Q: The target is a BON domain-containing protein from Paraburkholderia: MNNLVKLIGVTVCIALFSPPTFAQQDDSTSQSQVNVKKQVRTLNRQTEYAVRKQLAATKGLSSNGITVVARGGVVTLSGSVTDAPQIQMAEDAAHRAPQVKSVANHIVIREHGS

The starting minibinder is: SEEEEILREFEEEFDEMYEMYAREFIENYRRVQQQEPGERREQIREVYRNFQRRMQYGAEEILEEYEERLEELRRRQ

The predicted pose of the binder on its target:
């Protein structure tokens, strides 16, 4: 019987369409066992967040079109920017984030009507 | 039970991921509101798209692992 797998999938689908609302505080405390794979995913998400903070803080960089993926300290930048200097600016900003070992820069220039 | 523990770990990780991406969304939304109004509408759309992409990618990553762990548990029984 696979109803539990379907239940997990339904919960995830609902969450994907619900943007955050006003803050809600919950005073529940619970402890979970350490999961190494979860720890790795959490570290990757924290690295992605830190890189996005550096991108957003970089003056002259239009970072909303940049996608950041981190795996094991390797950060992949993709998406587009409006001019060529921003490609290097994004790479330099990513290197300023903690836990970044290397940057794979796949950013392209967004061109329209050329 | 082991099954209940796997489901609890999934819910905890999903909630943690959602909170991180929600904080990112709020910060990005505030930043766009503080910048030039001329392109604000398109920038807000990108903020929503980014949140949706991050949630979709993260949820798929988690589901693949936890579904595999539940299947493996059932095979061992």

A: All structures and binding outcomes here are computed predictions, not laboratory measurements.

Q: The first candidate is Tyr57Arg. In the binder's second helix, Tyr57 hydrogen-bonds to target Arg71. Is it predicted to bind worse than the starting design, our parent?

A: Yes, far worse. No reliable pose emerges. The substitution probably replaces a hydrogen bond with repulsion between positive charges.

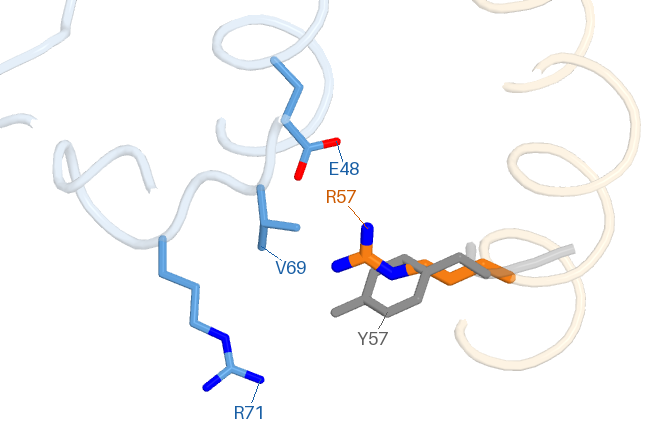
Tyr57Arg, old side chain gray and new orange, with target Glu48, Val69 and Arg71 in blue. Each close-up shows one of several predicted models, with close polar atoms joined by dashes; the discussion ignores those that don't recur across predictions.

Q: Tell me whether Glu13Tyr + Arg31Met affects binding. On the first helix, Glu13 rests against target Lys38 and forms salt bridges with Arg41 and Arg45, while Arg31 touches target Ala56.

A: It seems to: predicted binding weakens sharply, with no dependable placement. Removing an acid from that basic cluster is a plausible cause, but the substitutions can't be separated here.

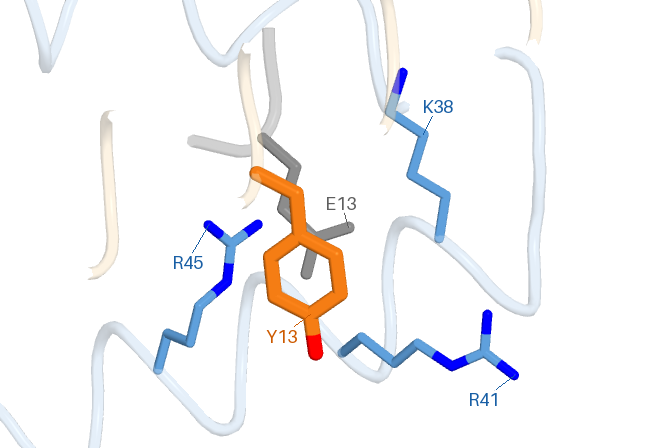
Glu13Tyr with target Lys38, Arg41 and Arg45.

Q: Phe14, also on the first helix, lies against target Ala15. True or false: Phe14Leu strengthens binding.

A: False; modelled binding gets much weaker and the pose becomes uncertain. Leucine is also hydrophobic, so perhaps the ring's size or shape matters.

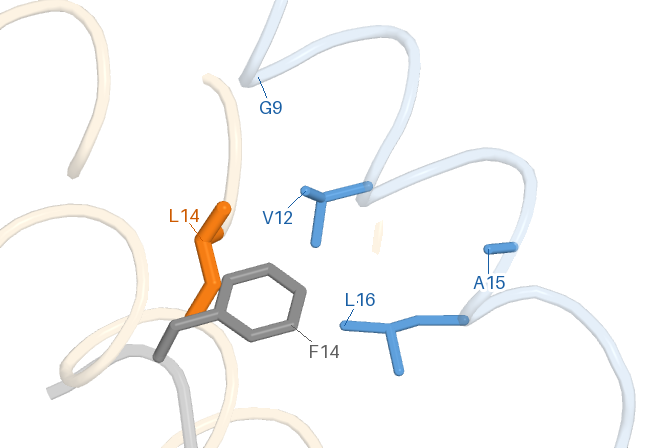
Phe14Leu with target Val12, Ala15 and Leu16.

Q: First-helix Glu24 packs against target Tyr49 and pairs with Arg52. Is Glu24Lys a help, a hindrance or neither?

A: A major hindrance, as predicted, leaving no convincing complex. Reversing the charge likely turns attraction to target Arg52 into repulsion.

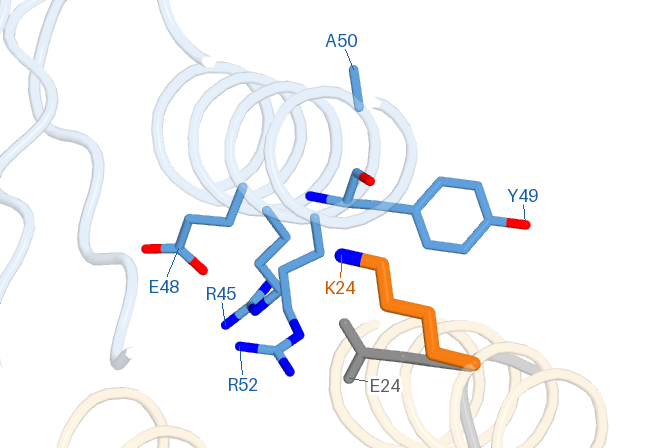
Glu24Lys, laid onto the parent's pose, with target Tyr49 and Arg52.

Q: Its neighbour Phe25 contacts target Pro20. Would Phe25Tyr bind less well than the parent?

A: Yes, much less well in the prediction, and without a trustworthy pose. The contacts don't explain why an added hydroxyl costs so much.

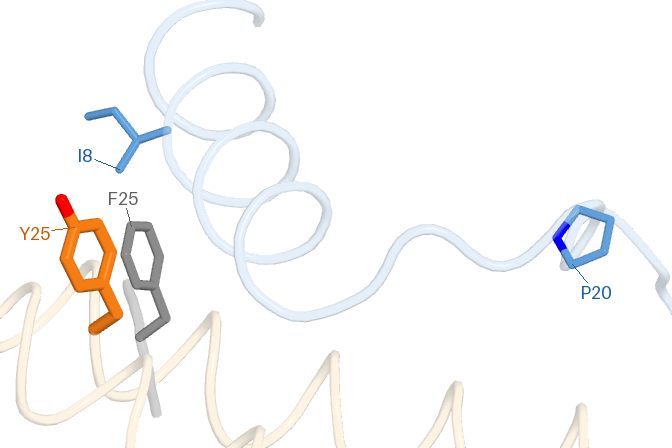
Phe25Tyr with target Ile8 and Pro20.

Q: Further along, Glu27 packs against and hydrogen-bonds to target Tyr49, and forms a salt bridge with Lys53. Is Glu27Arg a worse binder?

A: Yes, it is expected to bind far worse, and it finds no clear position. Arginine presumably gives up the acid's interactions and repels target Lys53.

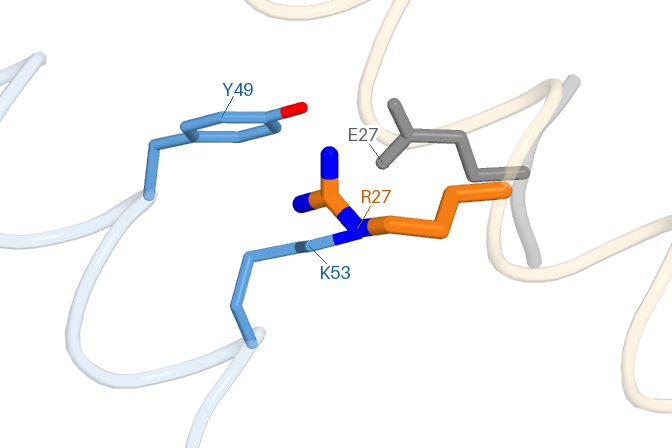
Glu27Arg, laid onto the parent's pose, with target Tyr49 and Lys53.

Q: On the second helix, Glu65 touches target Lys37 and pairs with Arg41. Does Glu65Asp affect binding?

A: It seems to: predicted binding improves, making this the parent. Asp65 keeps both contacts and also packs against target Arg41. The pose shifts, binder Glu68 and Glu42 pair with target Lys37 and Arg110 respectively, and binder Val47 meets target Asn64. The shorter acid may let the helix sit closer while preserving its charge.

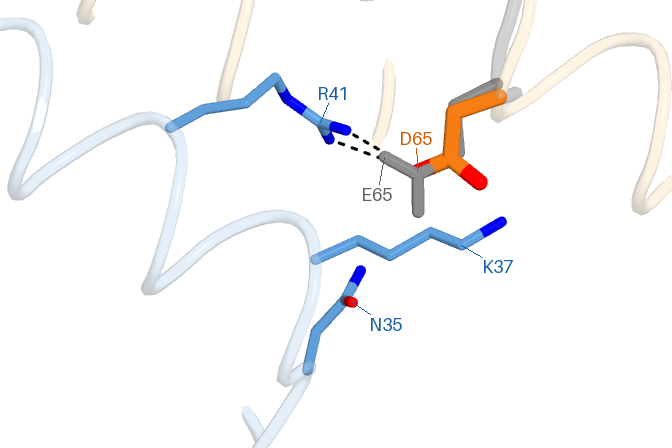
Glu65Asp with target Asn35, Lys37 and Arg41.

Q: First-helix Glu5 has no steady target contact, and second-helix Val47 sits against target Asn64. True or false: Glu5Arg + Val47Ala strengthens binding.

A: True, computed binding improves, and both substitutions carry forward. Arg5 has no lasting partner, Ala47 only grazes target Asn64, and binder Glu42 loses target Arg110 as the pose moves. These contacts don't account for the gain, and neither substitution can be credited alone.

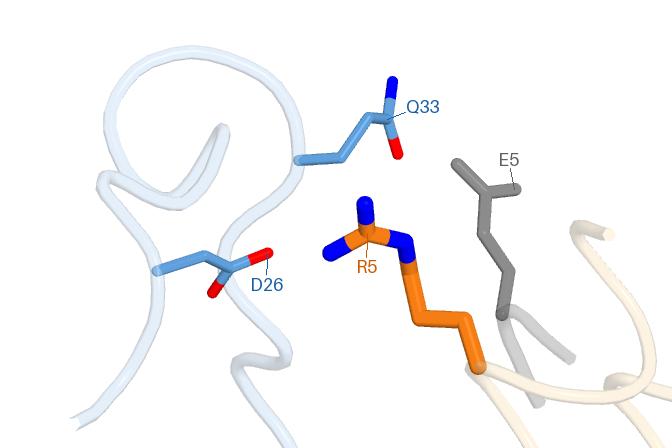
Glu5Arg with target Asp26 and Gln33.

Q: Gly58, in the second helix, makes no consistent target contact. What is your verdict on Gly58His?

A: A predicted hindrance. His58 reaches target Arg45, but binder Glu13 and Met17 lose that arginine, and binder Met20 loses target Tyr49. Binder Asn50 gains hydrogen bonds to the target backbone, while binder Arg49 comes near the like-charged target Arg110. The added bulk seems to displace better contacts.

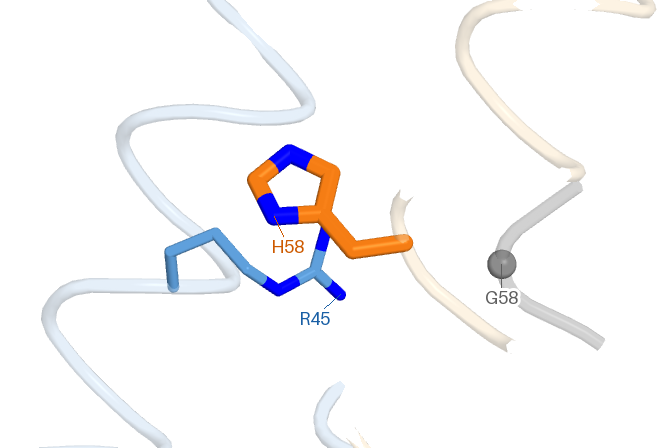
Gly58His with target Arg45.

Q: On the first helix, Met20 packs against target Arg45, Gln46 and Tyr49, and Val32 brushes target Asn64. Would Met20Tyr + Val32Lys bind less well?

A: Yes, far less well by prediction. Tyr20 keeps the same partners and Lys32 settles against target Asn64. The shifted pose adds contacts elsewhere, but binder Glu24 comes off target Tyr49 and binder Glu46 off Asn64. Either larger side chain could be disturbing the fit.

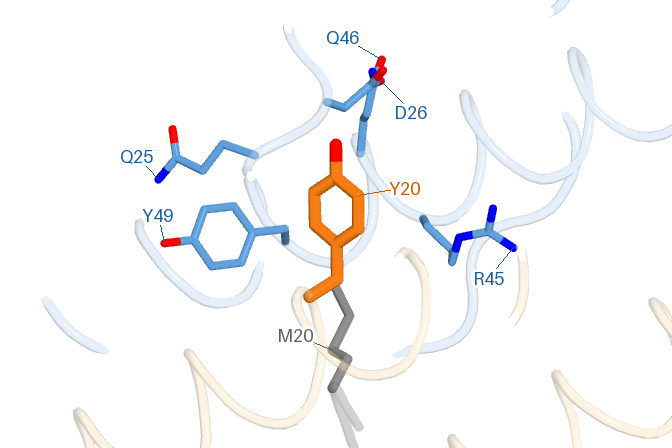
Met20Tyr with nearby target residues, including Arg45, Gln46 and Tyr49.

Q: In the present parent, Phe25 contacts target Leu4, and Glu27 only skims target Tyr49. Is Phe25Tyr + Glu27Ile a worse binder?

A: Yes, modelled binding is far worse. Neither new residue holds a target contact, and although the binder gains others as it moves, its Glu61 loses the salt bridge to target Arg71. Phe25Tyr was harmful alone in the starting design, so it may contribute; the share of Ile27 is unknown.

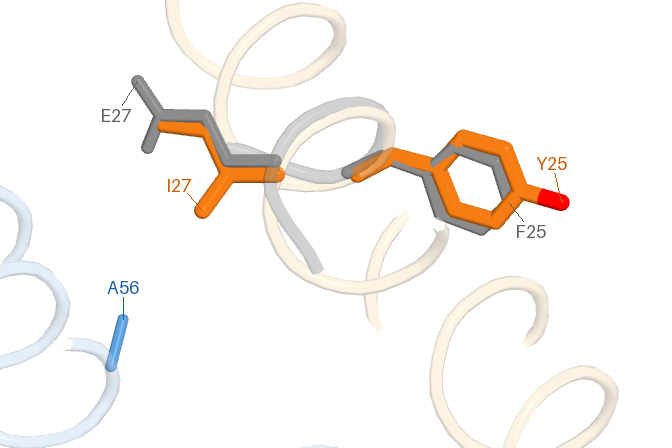
Phe25Tyr + Glu27Ile, with the parent laid onto the new pose, near target Ala56.

Q: Late in the second helix, Arg69 makes marginal contact with target Asn35. Tell me whether Arg69Gln affects binding.

A: It doesn't appear to in the prediction, so the parent stays. Gln69 has no steady partner. The pose shifts, costing binder Glu16 and Glu46 their salt bridges while binder Arg54 meets target Arg52, yet position 69 itself seems peripheral.

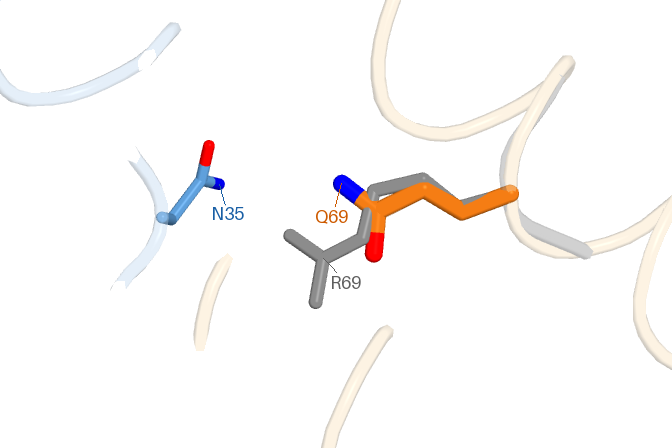
Arg69Gln, with the parent laid onto the new pose, near target Asn35.

Q: Glu4, near the binder's N-terminus, has no regular target contact. True or false: Glu4Ala strengthens binding.

A: False; predicted binding is essentially unchanged, and the substitution is not kept. The pose moves, but Ala4 also lacks a partner, suggesting this position contributes little.

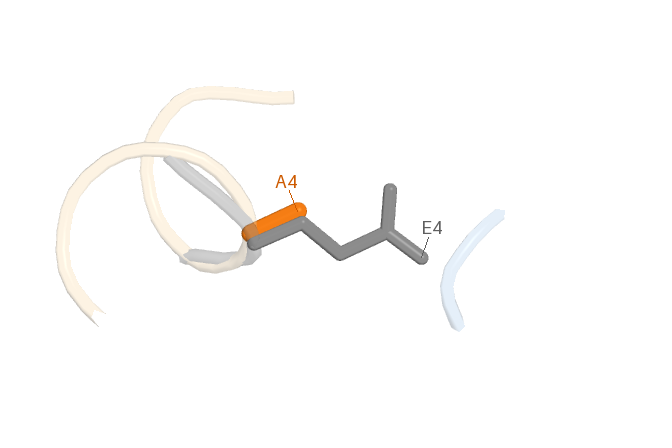
Glu4Ala, with the parent laid onto the new pose and no target residue close enough to draw.

Q: Binder Glu13 still touches target Lys38 and bridges Arg41 and Arg45. Is Glu13Leu a help, a hindrance or neither?

A: A severe hindrance in the model, with no credible pose. Leucine cannot form salt bridges, and this lone substitution supports the idea that the basic cluster needs an acid opposite it.

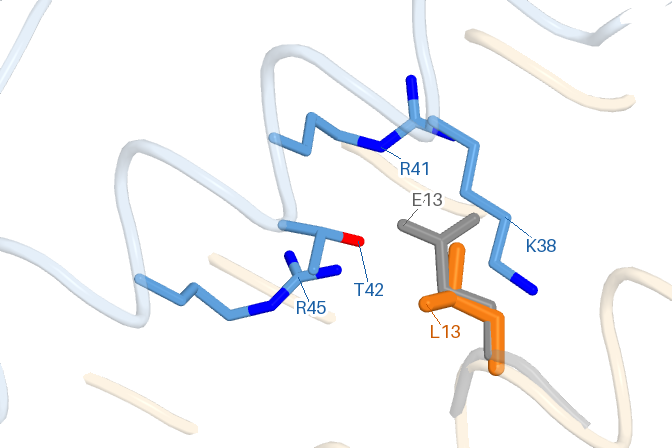
Glu13Leu, laid onto the parent's pose, with target Lys38, Arg41, Thr42 and Arg45.

Q: On the second helix, Glu61 packs against target Arg41 and pairs with Arg71, while Glu68 pairs with target Lys37. Would Glu61Lys + Glu68Gly bind less well?

A: Yes, predicted binding falls steeply, and the binder cannot be placed reliably. Lysine would face positive charges, while glycine removes a salt bridge and can loosen a helix. Either or both could be responsible.

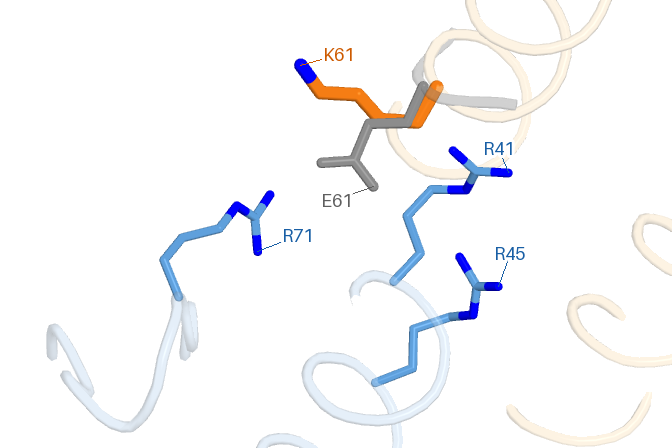
Glu61Lys, laid onto the parent's pose, with target Arg41, Arg45 and Arg71.

Q: Earlier in that helix, Glu46 lies against target Asn64 and forms a salt bridge with Arg110. Is Glu46Leu a worse binder?

A: No, it is predicted to bind better and becomes the parent. In an adjusted pose, Leu46 stays against target Asn64, without the salt bridge. Leucine may pack there more easily because it has no charge to strip of water.

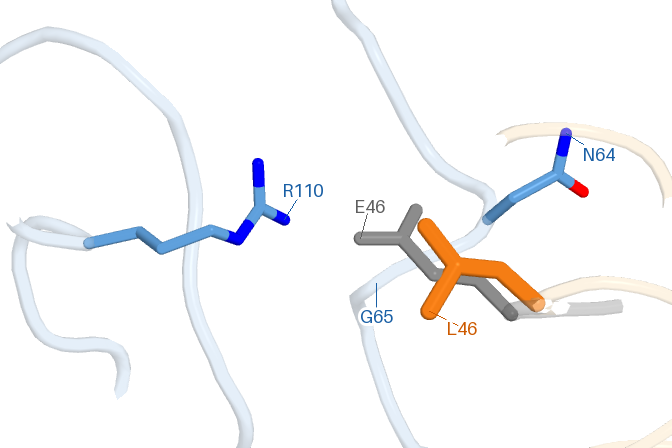
Glu46Leu with target Asn64, Gly65 and Arg110.

Q: Binder Tyr57 now packs against target Arg71 as well as hydrogen-bonding to it, and Gly58 has no steady partner. Does Tyr57Arg + Gly58His affect binding?

A: It seems to: computed binding weakens greatly. Arg57 lies against target Val69 instead, and His58 against target Arg45. Despite new polar contacts elsewhere, binder Met17, Met20 and Glu61 lose their packing on target Arg45, Gln46 and Arg41 respectively. Each substitution hurt an earlier parent, so both may contribute.

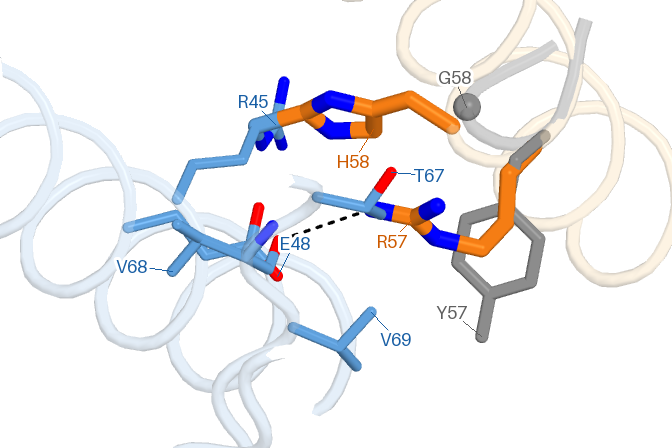
Tyr57Arg + Gly58His, with the parent laid onto the new pose, near target residues including Arg45 and Val69.

Q: Take Tyr57Arg alone, from that same parent with Tyr57 against target Arg71. True or false: it strengthens binding.

A: False; predicted binding gets far weaker. Arg57 finds a salt bridge with target Glu48 but sits near the positive Arg71, and the shift costs binder Asp65 its hydrogen bond to target Asn35. The new pairing apparently cannot replace the tyrosine's contacts.

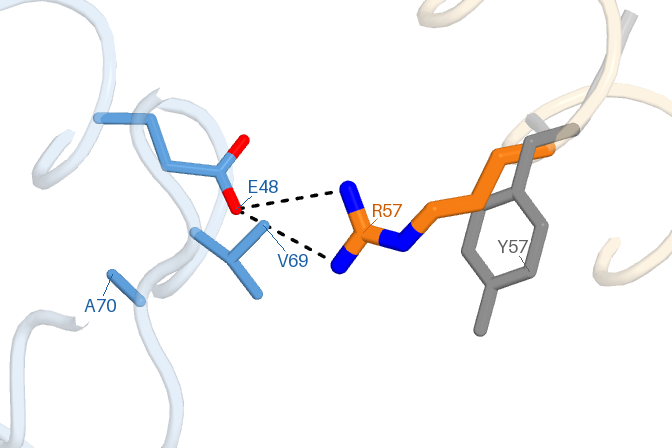
Tyr57Arg, with the parent laid onto the new pose, near target Glu48, Val69 and Ala70.

Q: Which design is best overall?

A: The one carrying Glu5Arg + Glu46Leu + Val47Ala + Glu65Asp, predicted to bind far better than the start, with a confidently modelled interface: SEEERILREFEEEFDEMYEMYAREFIENYRRVQQQEPGERREQIRLAYRNFQRRMQYGAEEILEDYEERLEELRRRQ

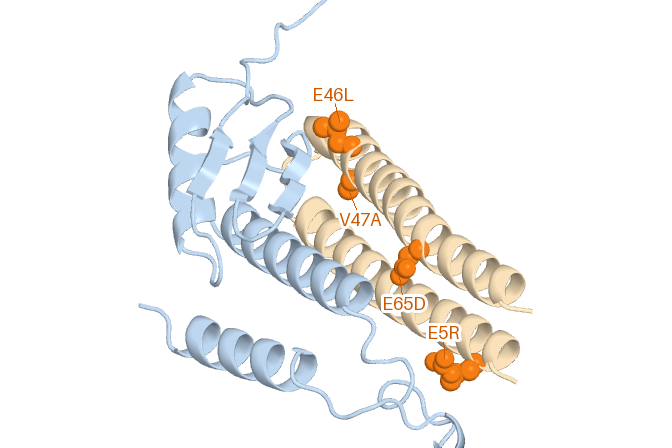
The final complex, target pale blue and binder pale orange, with side chains that differ from the start as orange spheres.

Q: What does this target want from a binder?

A: The predictions favor acids facing its basic residues: binder Glu13 at target Arg41 and Arg45, Glu16 at Lys38, Glu24 at Arg52, Glu61 at Arg71 and Glu68 at Lys37. At binder position 65, aspartate suits target Arg41 better than glutamate does.

They also favor uncharged packing, with binder Met17, Met20 and Tyr21 against target Arg45, Tyr57 against Arg71, and Leu46 against Asn64. Binder Asn28, Gln43 and Asn50 supply hydrogen bonds to that same target asparagine.

They disfavor removing the acid at binder position 13, placing positive charge at 24, 27 or 57, and putting histidine's bulk at 58. Binder Phe14 and Phe25 also seem worth keeping, though neither is among the final design's main contacts.